# Sequence changes in an antibody Fv against a blue (type 1) copper domain-containing protein

The target was a blue (type 1) copper domain-containing protein from Actinomycetes.

Target sequence: MYPDPPVKAGTTVIWTNADTDPHTVTSMNDGPIHSPPMKQGDTFRYTFTKPARFEYLCTIHPFMTATVVVTP

Starting antibody Fv, numbered sequentially along each chain: VH: EVQLQQSGPELVKPGASVKISCKASGYTSTDFNINWVKQSHGKNLEWIGLINLKYGITRYNQKFKGKATLTVDKSSRTAYMELLSLTSEDSAVYYCARDNGSKIPMDVWGAGTTVTVSS VL: DIQMTQTTSSLSASLGDRVTISCRASQDIYIFVHWYQQKPDGTVNLLIFYTDELQSGVPSRFSGSGSGTDYSLTISNLEQEDIATYFCQQDLSYPYTFGGGTKLEIK

Modelled complex:
């Protein structure tokens, strides 16, 4: 499984739920990302300002995990 | 203060398995990763993998897939690493280390567990 | 995998000296480098994270710098307690990797 390419600090990332099932984008490790439940077609946006690794998952489907790496 | 207490030294025979533990204490949240690191001959450090103590999500160094298995027991706040089919190449000191993902990397380390594989 | 190289495996210096330990990554790691101190008794401490951020409780004589593929740890005003092996580590991508370590001795 290959991670997404890094994004620069100041970048707004947009998540879109294309599935019929609801999803969330929720940080692991007490991170800052906390979307509400997202229905099909919903979007969630977050602007990253600090360089770091941000791990997140879907709280409805916790095995669905991903990482955003934010660079200077 | 957050502390990681590792189980004591292990002397084991080739072909056997061993399970070592890392108990976390002194924290307010269980949402962090426990990393496992192998140190051979007091020198080389190799990252084995990590497990999130709250969610049980794992990441493995491909080199150790099939060799190491990471688990957690949430009720006792303990991470475990099992090493299978031991050989002399597995003799090392094994550390667990907490990281807080986006905040501070491996900021708390256990004292290490020495595993000695001998016939 | 990203390789981390510390070309100097052993370094001798005198009390009060300023020493610099180098670490090179096999690719740009965008400041995702951290420095650890391993004392002779095996105790491991985080010193510097994200290139130049000082961990709480670490003396200000420790500092870090670098960019791209080249990073360094500097210890000013060397003290006896600084006898240790120093490792760099990257967490830009899995697997996390460490440099080979630089053992610091006091003359």
């Amino acid at each position: 499984m290959y991670p997404d390419p890094p994004v620069k600090a100041g970048t707004t990332v947009i998540w879109t739920n294309a599935d019929t099932d609801p999803h969330t984008v929720t940080s692991m490790n007490d991170g800052p990302i906390h979307s509400p439940p997202m229905k099909q077609g919903d979007t969630f946006r977050y602007t990253f300002t600090k360089p770091a690794r941000f791990e997140y998952l879907c709280t409805i489907h916790p095995f669905m995990t991903a990482t955003v790496v934010v660079t200077p | 203060e957050v502390q990681l207490q590792q189980s004591g030294p292990e002397l084991v025979k080739p072909g056997a398995s061993v399970k070592i533990s890392c108990k976390a204490s002194g924290y307010t949240s269980t949402d962090f990763n426990i990393n496992w690191v192998k140190q051979s001959h007091g020198k080389n450090l190799e990252w084995i993998g990590l497990i999130n103590l709250k969610y049980g999500i794992t990441r493995y160094n491909q080199k150790f897939k099939g060799k190491a298995t990471l688990t957690v027991d949430k009720s006792s706040r303990t991470a475990y690493m099992e090493l299978l089919s031991l050989t002399s190449e597995d003799s090392a000191v094994y550390y667990c280390a907490r990281d807080n993902g986006s905040k501070i990397p491996m900021d708390v380390w256990g004292a290490g567990t020495t595993v000695t594989v001998s016939s | 995998d990203i390789q981390m190289t510390q070309t100097t495996s052993s370094l001798s210096a005198s009390l009060g000296d300023r020493v610099t330990i180098s670490c090179r990554a096999s690719q740009d790691i965008y400041i995702f480098v951290h420095w650890y101190q391993q004392k002779p008794d095996g105790t491991v401490n985080l010193l510097i994270f994200y290139t130049d951020e000082l961990q709480s409780g670490v003396p200000s004589r420790f500092s870090g710098s670098g960019s791209g593929t080249d990073y360094s740890l500097t210890i000013s005003n060397l003290e006896q307690e600084d006898i240790a092996t120093y490792f760099c580590q990257q967490d830009l991508s899995y697997p996390y990797t460490f440099g080979g370590g630089t053992k610091l001795e006091i003359k």

The structures and the effects on binding described here were all computed by prediction models; they are reasonable guesses, and none was measured.

## Light-chain D91E

The first candidate carried the light-chain substitution D91E, in CDR-L3. D91 packed on target R53, and its backbone hydrogen-bonded to the same residue. The D91E variant was predicted to bind the target more avidly than the starting design, and it became the baseline. E91 itself made only slight contact with R53, so the local contacts do not explain the gain. Elsewhere, heavy-chain K103 gained a hydrogen bond to the backbone of target D30, and the backbone of heavy-chain S102 gained one to target K50.

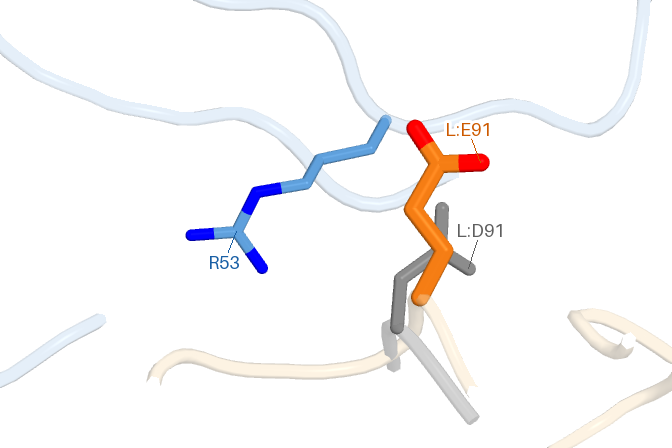
Close-up of light-chain D91E, with the old side chain in gray, the new one in orange and target R53 in blue. Throughout, dashed lines are the polar contacts of just the one model drawn; the description keeps to bonds found in a majority of the models.

## Heavy-chain G101S

The next candidate placed serine at heavy-chain G101, in CDR-H3, where glycine had made only marginal contact with target N29 and R53. Per the model, G101S probably impaired recognition of the target, and the baseline was retained. S101 did form a hydrogen bond to N29, but the K103 hydrogen bond to the D30 backbone disappeared. The new polar contact presumably did not repay the disturbance around it.

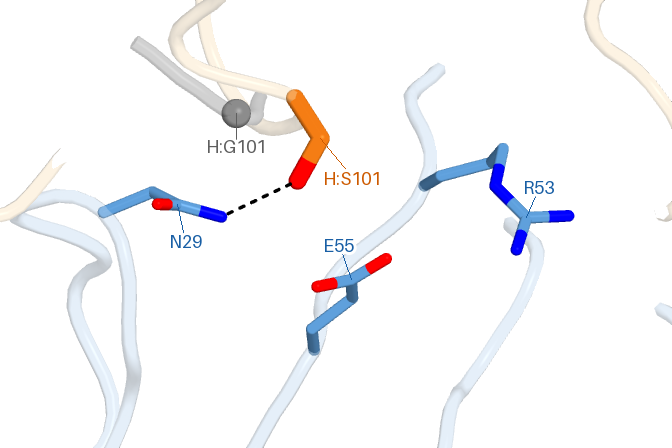
Close-up of heavy-chain G101S with target N29, R53 and E55.

## Heavy-chain S29R with light-chain I31F

This candidate combined S29R in CDR-H1 with I31F in CDR-L1. Heavy-chain S29 hydrogen-bonded to target D30, while light-chain I31 packed on target P72. For the double variant, the predicted binding affinity declined steeply, and neither substitution was kept. R29 packed on D30 without the former hydrogen bond, and F31 still packed on P72. Heavy-chain N52 lost its hydrogen bond to N29, and the S102 backbone lost its bond to K50. The pairing leaves open which change did the harm.

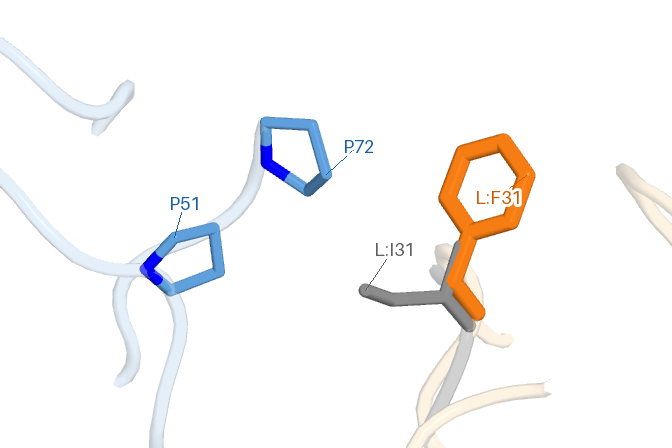
Close-up of light-chain I31F with target P51 and P72.

## Heavy-chain N52T

Heavy-chain N52, in CDR-H2, hydrogen-bonded to target N29 in the baseline; this candidate replaced it with threonine. The N52T variant was likely to bind the target less avidly than the baseline, which therefore stood. T52 merely grazed target M28, and heavy-chain I57 also lost its packing on M28. The smaller threonine probably could not replace the asparagine's hydrogen bond.

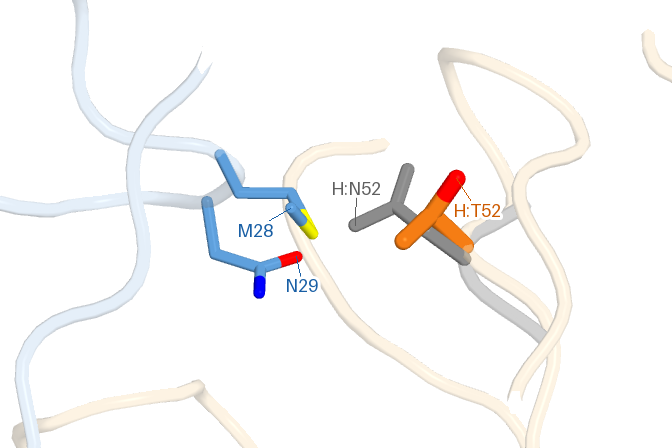
Close-up of heavy-chain N52T with target M28 and N29.

## Light-chain Y30Q

Light-chain Y30, in CDR-L1, packed on target T71, and the substitution here was glutamine. Per the model, Y30Q probably left recognition of the target intact; with no gain, it was not carried forward. Q30 packed on T71 as the tyrosine had, which suggests that an aromatic ring was not essential at this position.

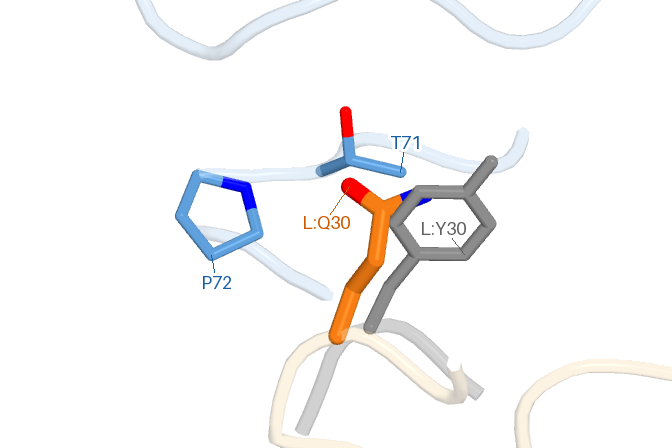
Close-up of light-chain Y30Q with target T71 and P72.

## Heavy-chain D31E with light-chain F32I

Two substitutions were made together: D31E in CDR-H1 and F32I in CDR-L1. Heavy-chain D31 packed on target M28, N29 and D30 and hydrogen-bonded to the backbone of N29 and D30, despite lying close to the like charge of D30. Light-chain F32 packed on target P51, A52 and V69. For this variant, the predicted affinity fell sharply, and the baseline remained in place. E31 lost its packing on M28 and kept the unfavorable charge proximity, while I32 scarcely met the target. Loss of the larger aromatic surface may have contributed, but the two effects cannot be separated.

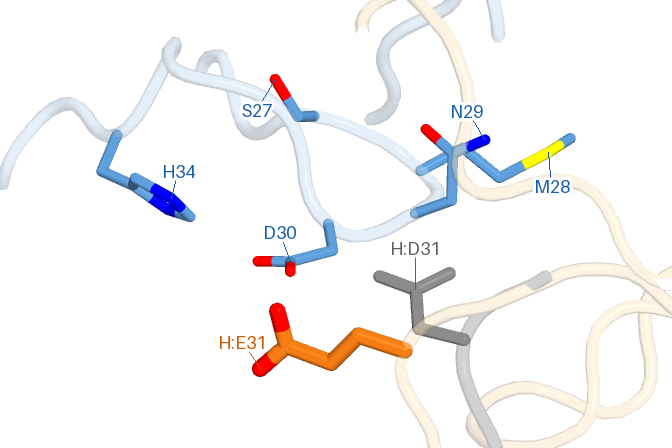
Close-up of heavy-chain D31E with target S27, M28, N29, D30 and H34.

## Heavy-chain D31N with heavy-chain K103E

This candidate paired D31N in CDR-H1 with K103E in CDR-H3. D31 had the contacts just described, and K103 packed on target D30 and hydrogen-bonded to its backbone. The double variant was likely to bind the target about as well as the baseline, which was left unchanged. N31 hydrogen-bonded to the backbone of target S27 and N29, without the like charge, and E103 formed a salt bridge with target K50. The hydrogen bonds from N52 to N29 and from the S102 backbone to K50 were lost, which may have offset these gains.

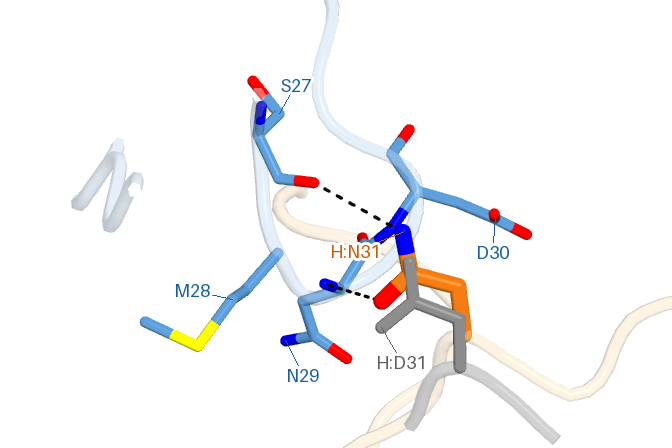
Close-up of heavy-chain D31N with target S27, M28, N29 and D30.

## Heavy-chain N52T with light-chain Y94L

N52T was tried again, now with Y94L in CDR-L3. Heavy-chain N52 still hydrogen-bonded to target N29, and light-chain Y94 packed on target R53 and E55 and hydrogen-bonded to E55. Per the model, the pair probably impaired recognition of the target severely, and neither was adopted. L94 kept its packing on R53 but lost both contacts with E55. Since N52T alone gave a milder predicted loss, Y94L probably added to the damage; leucine has no polar group with which to bond E55.

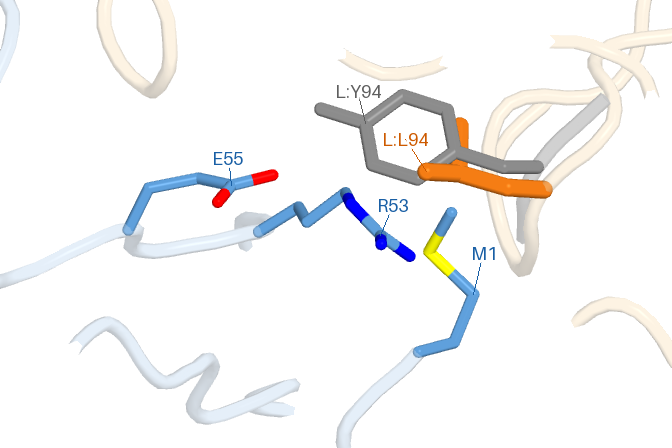
Close-up of light-chain Y94L with target M1, R53 and E55.

## Heavy-chain S102P with light-chain L92I

Here S102P in CDR-H3 was combined with L92I in CDR-L3. Heavy-chain S102 packed on target F54, with a backbone hydrogen bond to K50; light-chain L92 made a backbone hydrogen bond to R53. For the double variant, the predicted binding affinity improved, and both substitutions entered the baseline. P102 retained both contacts of the serine, and I92 kept its backbone bond while adding packing on target V69. Heavy-chain N33 now hydrogen-bonded to N29 in place of N52. The benefit cannot be assigned to either substitution alone.

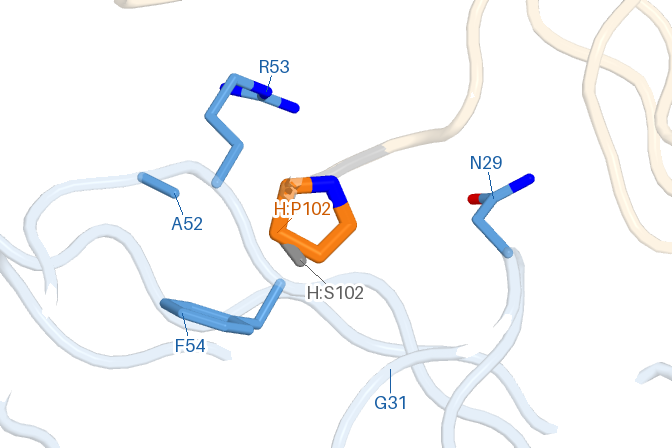
Close-up of heavy-chain S102P with target N29, G31, A52, R53 and F54.

## Heavy-chain G101R

Position 101 of the heavy chain was revisited with arginine; the glycine still only skimmed target N29 and R53. The G101R variant was likely to bind the target less avidly than the baseline, so glycine was kept. Despite its length, R101 gained no more than glancing contact with M28, N29 and R53. Its positive charge near R53 may have been unfavorable, and with serine also disfavored here, added size may itself have been a burden.

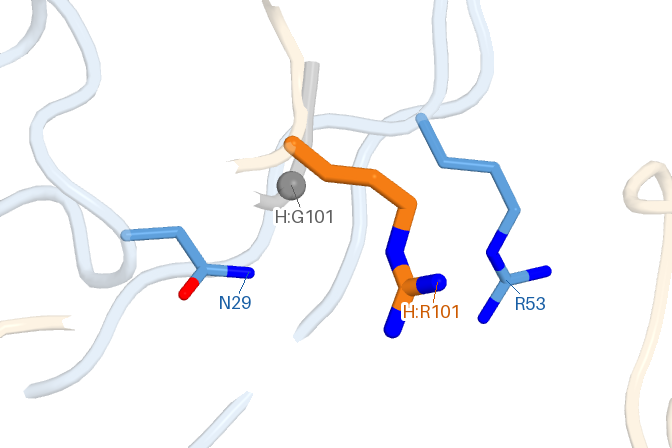
Close-up of heavy-chain G101R with target N29 and R53.

## Heavy-chain I57T with light-chain Y30L

This candidate joined I57T in CDR-H2 to Y30L in CDR-L1. Heavy-chain I57 packed on target M28 and T65, and light-chain Y30 on target T71. Per the model, the combination probably impaired recognition of the target, and the baseline was not altered. T57 kept T65 but lost M28, whereas L30 still packed on T71. The smaller, more polar threonine may have been the costlier change, though it was not tested alone.

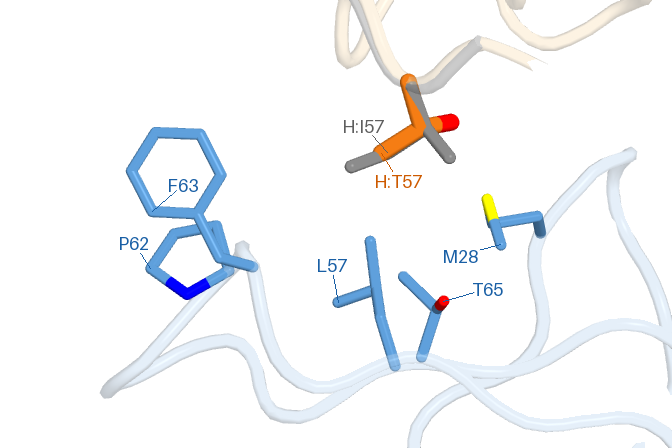
Close-up of heavy-chain I57T with target M28, L57, P62, F63 and T65.

## Heavy-chain N100Y

Heavy-chain N100, in CDR-H3, lightly touched target N29 before its replacement by tyrosine. For the N100Y variant, the predicted binding affinity improved, and Y100 joined the baseline. The tyrosine packed on target N29 and D30 and hydrogen-bonded to D30, while K103 gained a hydrogen bond to the N29 backbone. A larger side chain with a polar hydroxyl probably suited this polar loop better than asparagine.

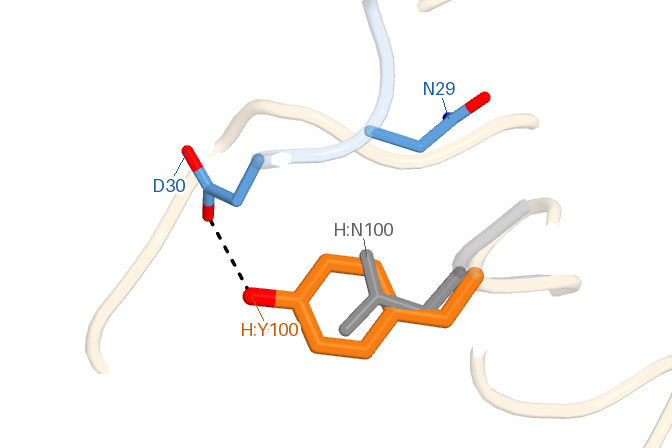
Close-up of heavy-chain N100Y with target N29 and D30.

## Heavy-chain F32N with heavy-chain K103H

The next pair was F32N in CDR-H1 and K103H in CDR-H3. Heavy-chain F32 was at the margin of target N29, and K103 hydrogen-bonded to the backbone of N29 and D30. The double variant was predicted to bind the target more avidly than the baseline, and both changes were carried forward. N32 remained marginal, and H103 preserved both hydrogen bonds. The D31 backbone gained a hydrogen bond to N29, but the contacts otherwise explain little of the improvement.

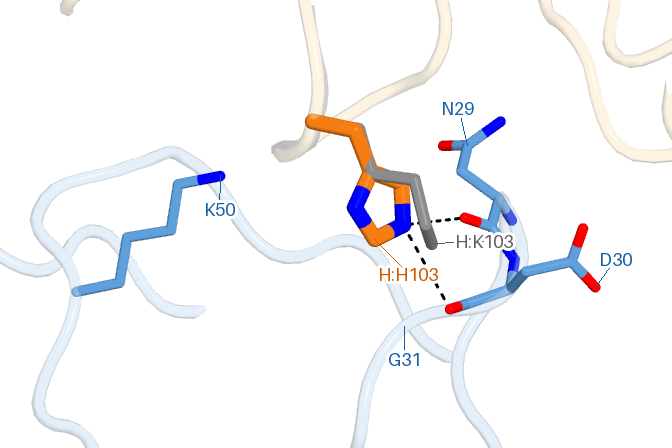
Close-up of heavy-chain K103H with target N29, D30, G31 and K50.

## Heavy-chain P102R

Heavy-chain P102 packed on target F54 and made a backbone hydrogen bond to K50; arginine was substituted for it. Per the model, P102R probably impaired recognition of the target badly, and proline was retained. R102 formed a salt bridge with target D30 but lost both F54 and K50, and the S29 hydrogen bond to D30 also vanished. The new charge pairing apparently did not compensate for the displaced contacts.

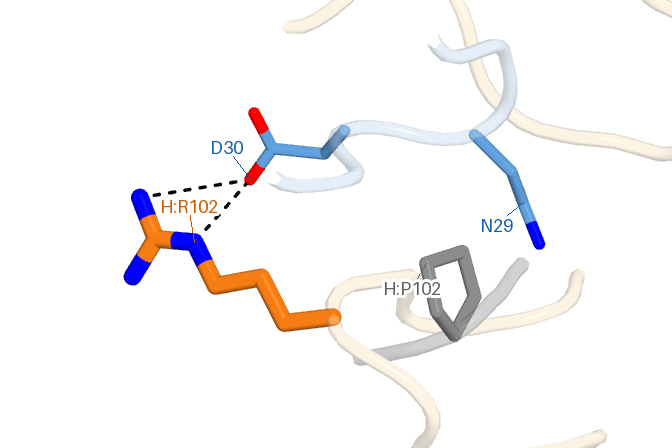
Close-up of heavy-chain P102R with target N29 and D30, the old binder laid onto the new pose.

## Heavy-chain N33A

Heavy-chain N33, in CDR-H1, hydrogen-bonded to target N29, and this candidate shortened it to alanine. For the N33A variant, the predicted binding affinity declined, leaving the baseline as it was. A33 could reach N29 only through a backbone hydrogen bond, and the D31 backbone bond to N29 was lost. Removal of the polar side chain was the likely cause.

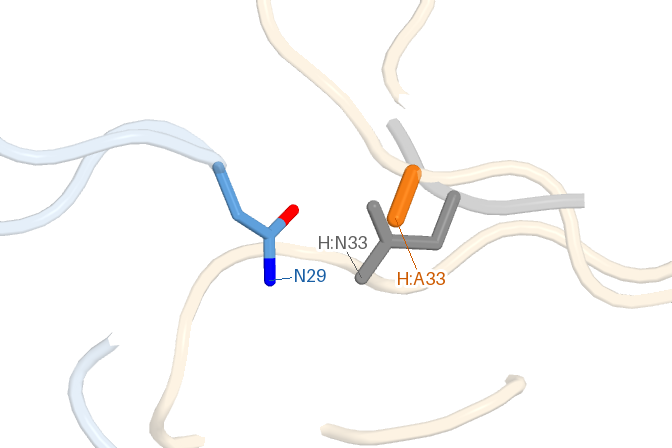
Close-up of heavy-chain N33A with target N29.

## Heavy-chain P102L

Leucine was then tried in place of P102, whose contacts with target F54 and K50 were unchanged. The P102L variant was likely to bind the target far less avidly than the baseline, and it was set aside. L102 packed on target G31, P32 and F54 but lost the backbone bond to K50. D31, N33 and H103 all lost hydrogen bonds to N29, so the added hydrophobic contact probably came at the expense of the polar network.

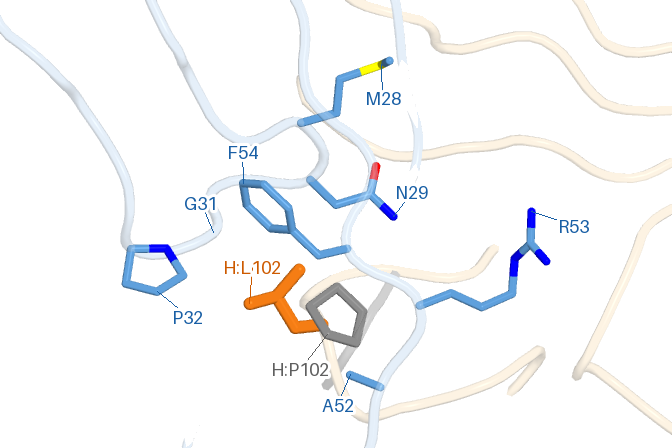
Close-up of heavy-chain P102L with target M28, N29, G31, P32, A52, R53 and F54.

## Light-chain I92D

Light-chain I92 packed on target V69 and made a backbone hydrogen bond to R53; the substitution was aspartate. Per the model, I92D probably impaired recognition of the target greatly, and isoleucine stayed. D92 kept the backbone bond but lost V69. A charged side chain was presumably a poor match for that hydrophobic residue.

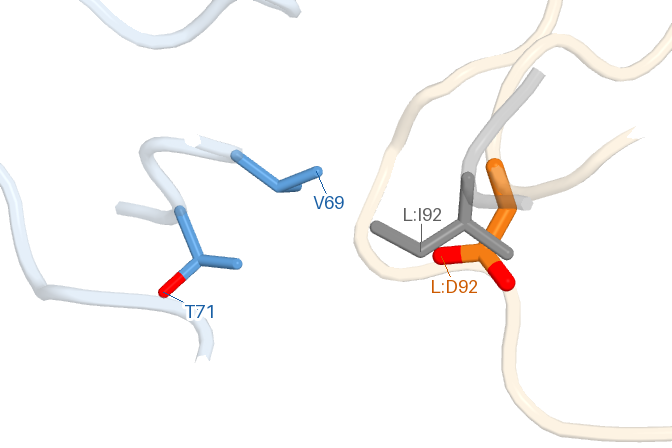
Close-up of light-chain I92D with target V69 and T71.

## The final design

The last baseline was the best design overall, and was predicted to bind far more strongly than the starting antibody. It carried heavy-chain F32N, N100Y, S102P and K103H, and light-chain D91E and L92I.

Final design: VH: EVQLQQSGPELVKPGASVKISCKASGYTSTDNNINWVKQSHGKNLEWIGLINLKYGITRYNQKFKGKATLTVDKSSRTAYMELLSLTSEDSAVYYCARDYGPHIPMDVWGAGTTVTVSS VL: DIQMTQTTSSLSASLGDRVTISCRASQDIYIFVHWYQQKPDGTVNLLIFYTDELQSGVPSRFSGSGSGTDYSLTISNLEQEDIATYFCQQEISYPYTFGGGTKLEIK

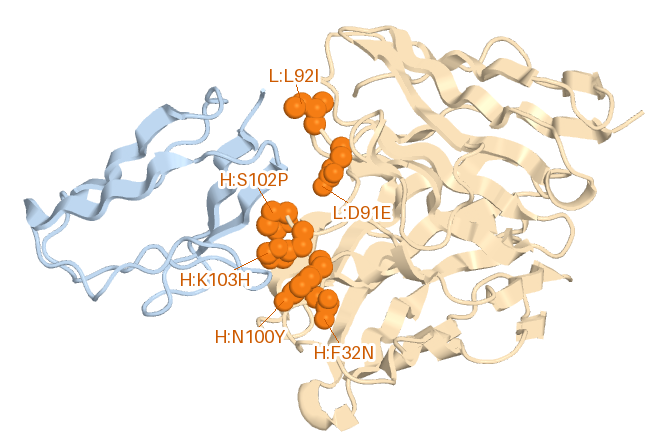
The whole final complex, with the target in pale blue, the binder in pale orange and the side chains that differ from the start as orange spheres.

## What this target wants from a binder

The predictions favored a polar heavy-chain surface against target M28, N29 and D30. Asparagine at position 33 and tyrosine at 100 suited it, and histidine at 103 could hydrogen-bond to the loop's backbone. Position 52 favored asparagine over threonine, although its bond to N29 was absent from the final design. Glycine was preferred at 101, where both serine and arginine were disfavored. Proline at 102 was better than arginine or leucine, even though each made new contacts; its advantage over serine was seen only alongside L92I.

On the light chain, the predictions favored a hydrophobic residue at 92, facing V69, and tyrosine at 94, bonded to E55. Glutamate was preferred to aspartate at 91, for reasons the contacts left unclear. Position 30 tolerated glutamine. An aromatic residue at light-chain 32 and isoleucine at heavy-chain 57 appeared useful, but their replacements were tested only in pairs.

The changes to avoid were a charge facing V69, and new contacts in CDR-H3 bought by giving up the existing ones to N29, D30, K50 or F54.